# Editing a nanobody against ribosomal protein L18

The starting design is a nanobody (VHH) modelled against the strands and neighboring loops of 50S ribosomal protein L18 from Auxenochlorella protothecoides. All structures and effects on binding here are computed predictions, not measurements.

Target sequence: MAGLQKVRPYQLQLFFSNKYAYAQIWKVSGDKHTVAAAASTIEKGLQEGLESTSDKGACARVAQTLAERAQAAGIDTVSWQRKPRQRFHGKVAALVTGLKEAGIKMM

Starting nanobody: QVQLVESGGGLVQAGGSLRLSCAASGFTDRIILDHWYRQAPGKEREWVAAIFTDDGVTHYADSVKGRFTISRDNAKNTVYLQMNSLKPEDTAVYYCNVVTVTPSRELGQYWGQGTQVTVSS

Modelled complex:
Amino acid sequence: MAGLQKVRPYQLQLFFSNKYAYAQIWKVSGDKHTVAAAASTIEKGLQEGLESTSDKGACARVAQTLAERAQAAGIDTVSWQRKPRQRFHGKVAALVTGLKEAGIKMM
Amino acid sequence: QVQLVESGGGLVQAGGSLRLSCAASGFTDRIILDHWYRQAPGKEREWVAAIFTDDGVTHYADSVKGRFTISRDNAKNTVYLQMNSLKPEDTAVYYCNVVTVTPSRELGQYWGQGTQVTVSS
Repeated sequence: MAGLQKVRPYQLQLFFSNKYAYAQIWKVSGDKHTVAAAASTIEKGLQEGLESTSDKGACARVAQTLAERAQAAGIDTVSWQRKPRQRFHGKVAALVTGLKEAGIKMM
Repeated sequence: QVQLVESGGGLVQAGGSLRLSCAASGFTDRIILDHWYRQAPGKEREWVAAIFTDDGVTHYADSVKGRFTISRDNAKNTVYLQMNSLKPEDTAVYYCNVVTVTPSRELGQYWGQGTQVTVSS
């Protein structure tokens, strides 16, 4: 709903390469837009103990780290708008579910 | 000093083409992901396209898919947006955004100042 976007200033955005997962929380504030928190398996600190930097496990690790950074920034609620052809399964589901499990309210 | 400089904007008739460039200079951190965003007057800034620097995988917003192509020249640290079949609703200031990673593994974000694209009917 367009009205919900105006009252929910934090939006989750997900991007995947063949090797890495990247997630960011986009702050929408009138004319000003910023990335309020981000996490990626490109960060060496997130790769420790992973078999792959681009599978469901990697996405769960990104979610864990992103939730910590979001909470440190005072963000407890984010919205996620599904991109066309971005289904709620696989990597996307692992990342979104991971955020929910870490205490981020998803709308 | 790090800089992102967009160029290639201008006035074009509907159905026409433009190629935007965003040249990155002064970066000591590794650029990992390039984005193009756009903002029409009175509207929220919206995401348009993304490209990963390592493997070239691209992502597009539905509104531009099939018409716009993002690409990157890693040697020149420059990202491009080829815009074809332009429509009046593509009129906006187009912004380049890059995501970096430091040697200490922290992510960074940088914005250019924007370039105006105006599509006349």

Numbering runs sequentially along each chain, without an antibody scheme. The binder's L33, H35, W47, A50, F52 and H59 surround target F15, while its L33, V99, L107 and Q109 meet target Y22. Binder I32 and V101 rest on target I42, and framework residues Y37, R45 and W111 cover target W26.

Each variant edits the incumbent, the best nanobody so far.

## 1. What do D54F and L107N do?

Result: The calculation strongly disfavors them, and the starting design stays. In CDR2, D54 only grazes the target, but CDR3's L107 lies against target Y22, A38, A39 and E43. The variant has no reliable pose. Polar asparagine may suit this patch poorly, though the two edits cannot be separated.

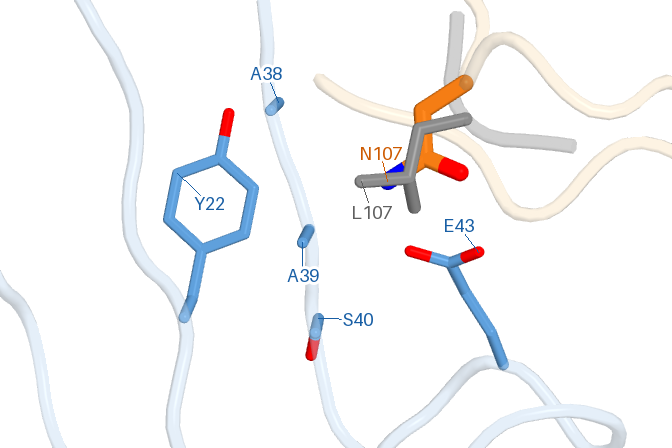
L107N laid onto the earlier pose, with the old side chain gray, the new one orange, and target Y22, A38, A39, S40 and E43 blue. The close-ups each come from a single predicted structure, whose polar contacts are dashed; only those that persist from model to model count as bonds in the text.

## 2. How do I32H and V101T fare?

Result: The pair is favored and becomes the incumbent. Position 32 in CDR1 and position 101 in CDR3 touch target I42 both before and after. This spot apparently accepts more polar side chains, but no new contact explains the gain.

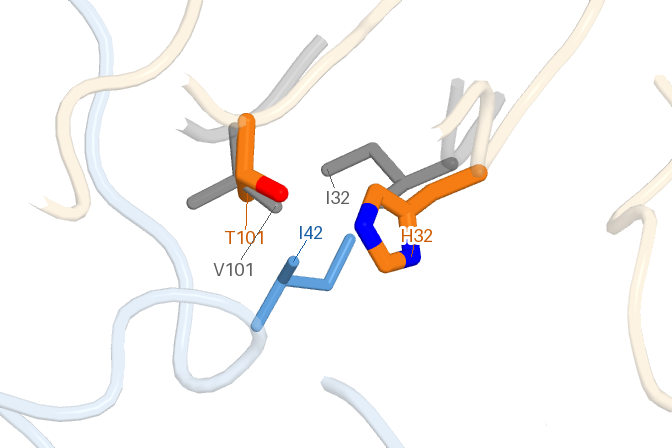
I32H and V101T beside target I42.

## 3. What happens with F52D?

Result: It is heavily disfavored and dropped. The CDR2 ring of F52 lies across target F15, F16 and S17, and with aspartate the binder cannot be placed confidently. A short, charged group probably cannot replace that broad nonpolar contact.

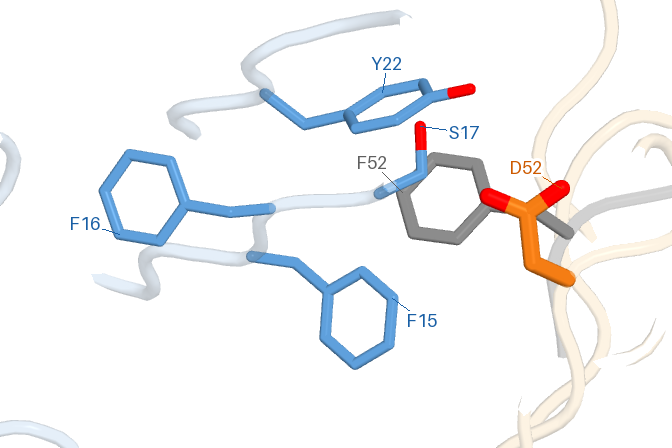
F52D near target F15, F16, S17 and Y22.

## 4. What does H32I change?

Result: This reversal is strongly disfavored, so H32 stays. Histidine touches target I42, and restoring isoleucine leaves the pose uncertain. H32 therefore matters alongside T101, although the contacts do not show why, since isoleucine also reaches target I42 in the starting design.

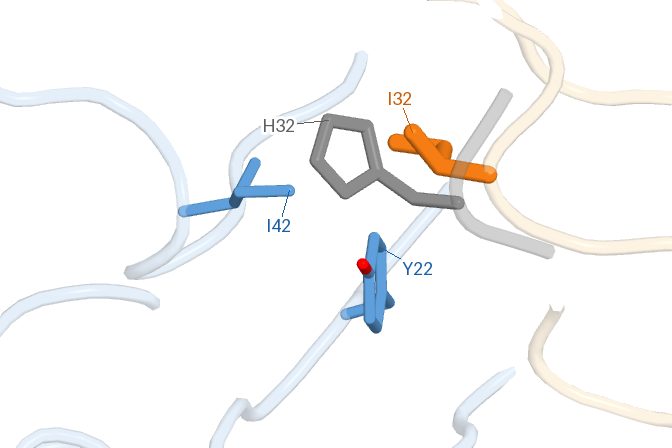
H32I near target Y22 and I42.

## 5. What about F52H with L107N?

Result: The calculation disfavors the pair by a wide margin, and neither edit is kept. Binder F52 covers target F15 to S17, and binder L107 covers target Y22, A38 to S40 and E43. No dependable pose emerges, plausibly because two hydrophobic contacts turn polar at once.

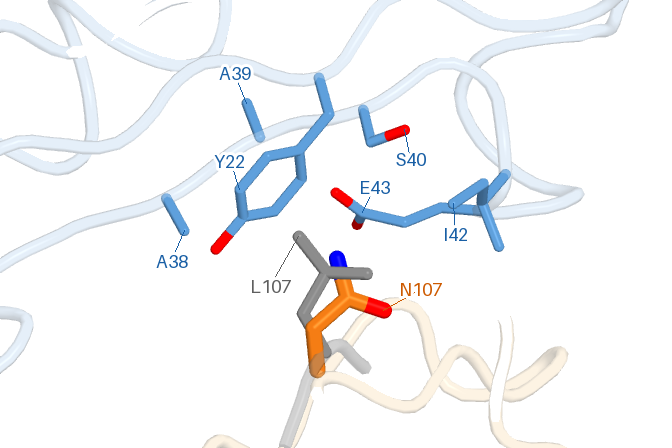
L107N laid onto the earlier pose, near target Y22, A38, A39 and E43.

## 6. How do F52A and L107F compare?

Result: They are strongly disfavored and discarded. A52 merely brushes target S17 and Y22, giving up the ring's contact with target F15. F107 leaves target Y22 for the stretch from V35 to A38. The pose shifts, and despite some new contacts, binder Y37 loses its hydrogen bond to target Q24. Hydrophobicity alone seems insufficient without a matching size.

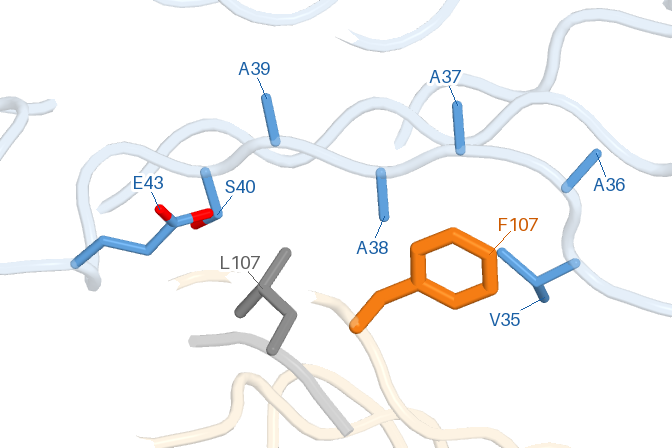
L107F beside target V35 to S40 and E43.

## 7. What follows from V99R and R105N?

Result: The incumbent holds, as the variant is sharply disfavored. In CDR3, V99 touches target Y22 and R105 touches target K44 and G45, while their replacements yield no trustworthy pose. A long, charged arginine may not fit the valine's space, but either edit could be responsible.

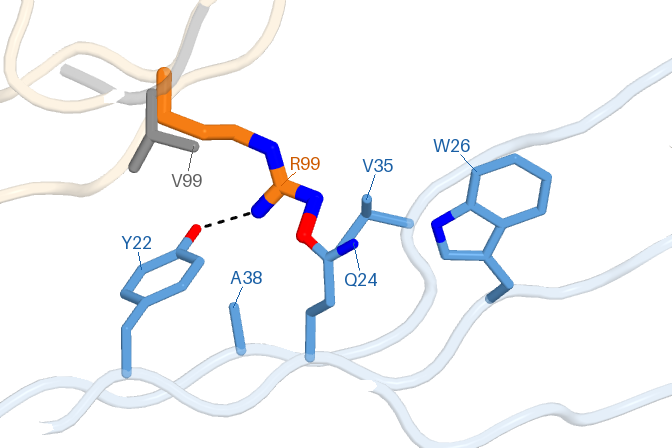
V99R near target Y22, Q24, W26, V35 and A38.

## 8. What does L33M do?

Result: The calculation favors it, making a new incumbent. In CDR1, the outgoing leucine touches target Y22, whereas methionine reaches target F15 too. Its longer, flexible chain probably fits better against both rings. Nearby, binder R30 gains contact with target I42, and binder H32 meets target Y20 and hydrogen-bonds to target S40.

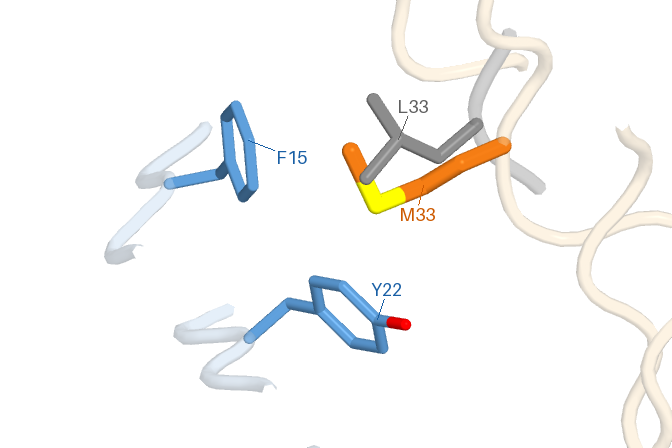
L33M with target F15 and Y22.

## 9. How do H35Y and H59K fare?

Result: Together they are heavily disfavored and set aside. Y35 in CDR1 still touches target F15. K59 in CDR2 keeps the hydrogen bond to the target's F16 backbone but loses histidine's packing against target F15 and F16. The contacts that binder R30 and H32 just gained also vanish. A bulkier ring at 35 or the missing ring at 59 may disturb the fit.

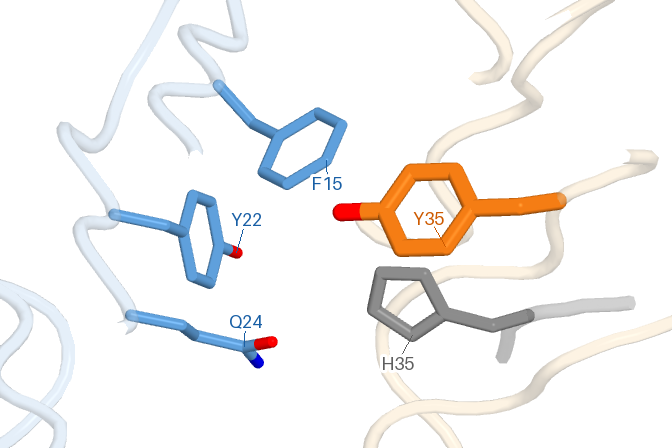
H35Y near target F15, Y22 and Q24.

## 10. What happens with D55H and L107Q?

Result: The calculation strongly disfavors both together, leaving the incumbent in place. CDR2's D55 hydrogen-bonds to the backbone and side chain of target N18, and binder L107 covers the patch around target Y22. The variant has no reliable pose, perhaps through losing hydrogen bonds, nonpolar packing or both.

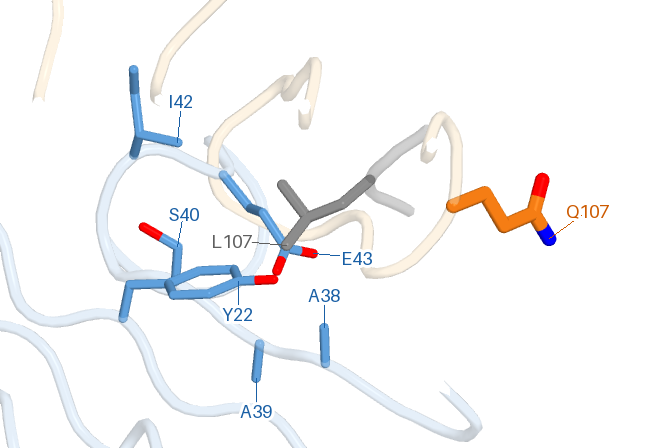
L107Q laid onto the earlier pose, near target Y22, A38, A39 and E43.

## 11. What about R30E with D55I?

Result: This pair is sharply disfavored and dropped. CDR1's R30 leans on target I42 and binder D55 bonds to target N18, but the edited binder's placement is uncertain. Isoleucine's side chain cannot hydrogen-bond, a plausible cost, and the charge reversal at 30 may contribute.

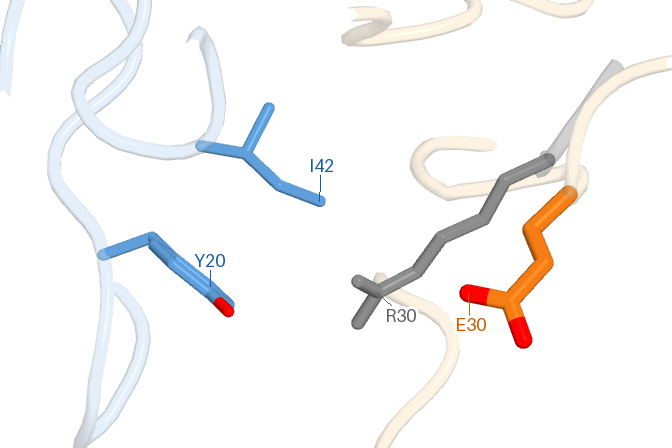
R30E laid onto the earlier pose, near target Y20 and I42.

## 12. What do M33L and T101L change?

Result: They are strongly disfavored, so M33 and T101 remain. L33 keeps target Y22 but loses target F15. L101 adds target E43 to its contact with target I42, which binder R30 no longer touches. Undoing the favored methionine probably explains part of the loss, and the larger L101 may crowd its neighbors.

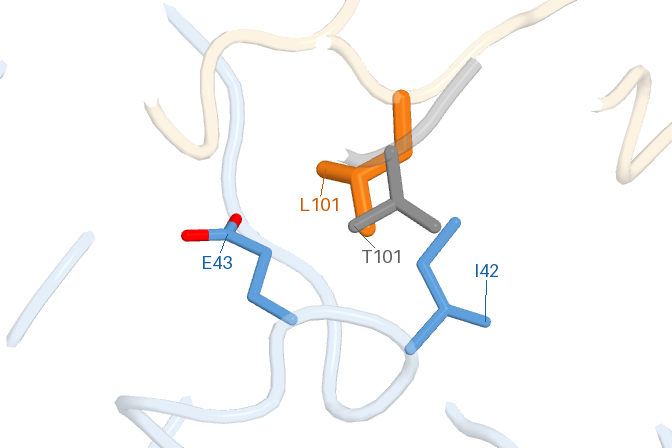
T101L beside target I42 and E43.

## 13. How do T102S and S104G compare?

Result: The variant is favored and takes over as incumbent. Neither CDR3 position steadily touches the target before or after, though framework D62 gains contact with target P84. Smaller residues may let the loop settle differently, but the contacts offer no direct explanation.

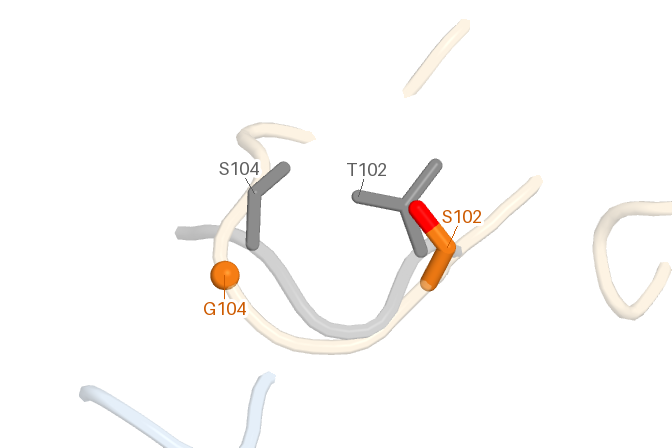
T102S and S104G, with no target residue close enough to draw.

## 14. What follows from D54F and E106W?

Result: The calculation heavily disfavors them, and neither is retained. Binder D54 now rests on target Y20, and CDR3's E106 forms a salt bridge with target R69. With two aromatics in their place, no dependable pose emerges. The lost charge pairing or the added bulk could be responsible.

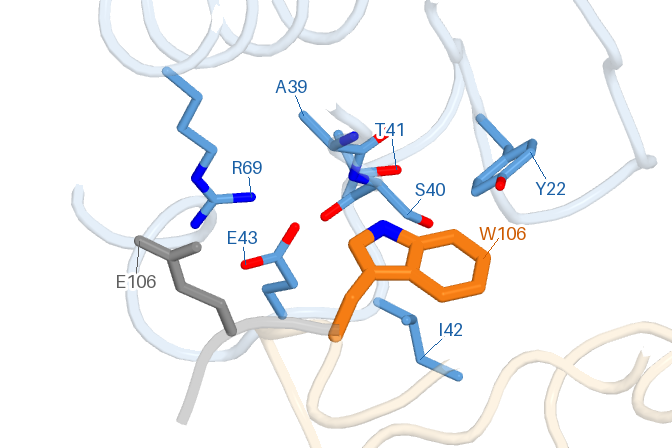
E106W laid onto the earlier pose, near target Y22, A39 to E43 and R69.

## 15. What do D55P and Q109I do?

Result: They are disfavored by a large margin and discarded. Binder D55 hydrogen-bonds to the target's N18 backbone, while CDR3's Q109 bonds to target Y22 and touches target V35. The variant cannot be placed confidently, possibly because neither new side chain can supply those bonds. Proline may also distort CDR2.

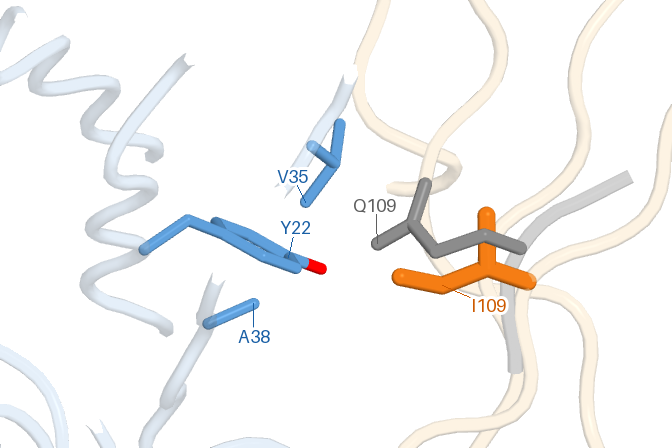
Q109I near target Y22, V35 and A38.

## 16. What happens with D54W and L107I?

Result: The pair is strongly disfavored, and the incumbent stands. Binder D54 touches target Y20 and binder L107 spans target Y22, A38 to S40 and E43, whereas the variant's pose is uncertain. Tryptophan may be too large, or isoleucine's branching may fit poorly.

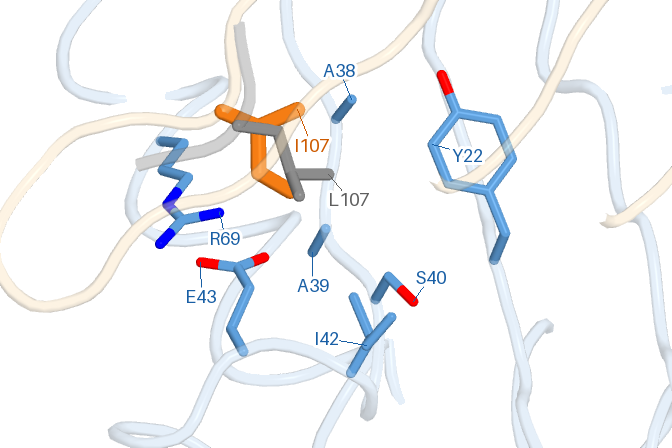
L107I laid onto the earlier pose, near target Y22, A38, A39, E43 and R69.

## What does this target want from a binder?

The best design overall is variant 13, carrying I32H, L33M, V101T, T102S and S104G. The calculation favors it greatly over the start, and its interface is confidently predicted.

Final nanobody: QVQLVESGGGLVQAGGSLRLSCAASGFTDRIHMDHWYRQAPGKEREWVAAIFTDDGVTHYADSVKGRFTISRDNAKNTVYLQMNSLKPEDTAVYYCNVVTTSPGRELGQYWGQGTQVTVSS

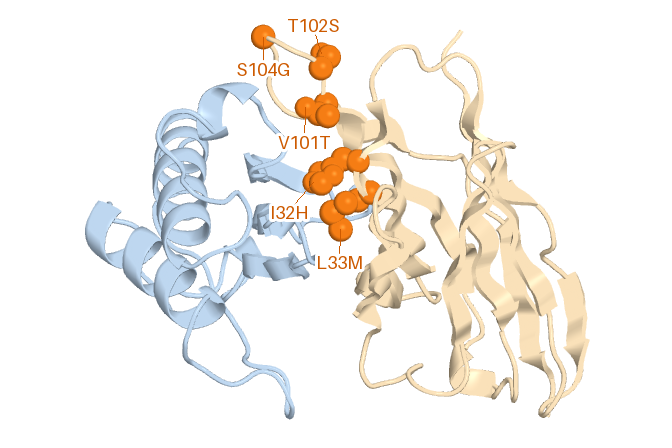
The final complex, with the target pale blue, the binder pale orange and side chains that differ from the start as orange spheres.

The predictions favor close-fitting nonpolar cover for target F15 and Y22: an aromatic ring at binder position 52, methionine at 33, valine at 99 and leucine at 107. Binder H35 and H59 flank target F15, and framework Y37, R45 and W111 cover target W26.

Around this core, the favored design uses polar side chains. Binder H32, D55 and Q109 hydrogen-bond to target S40, N18 and Y22 respectively, binder E106 pairs with target R69, and binder T101 touches target I42. Small residues at binder positions 102 and 104 are favored together.

Single edits support H32, M33 and F52 directly, while the other preferences rest on paired edits or modelled contacts. With that caution, the predictions argue against shrinking or charging binder position 52, replacing L107, putting large aromatics at 54, and giving up the polar contacts at 55, 106 and 109.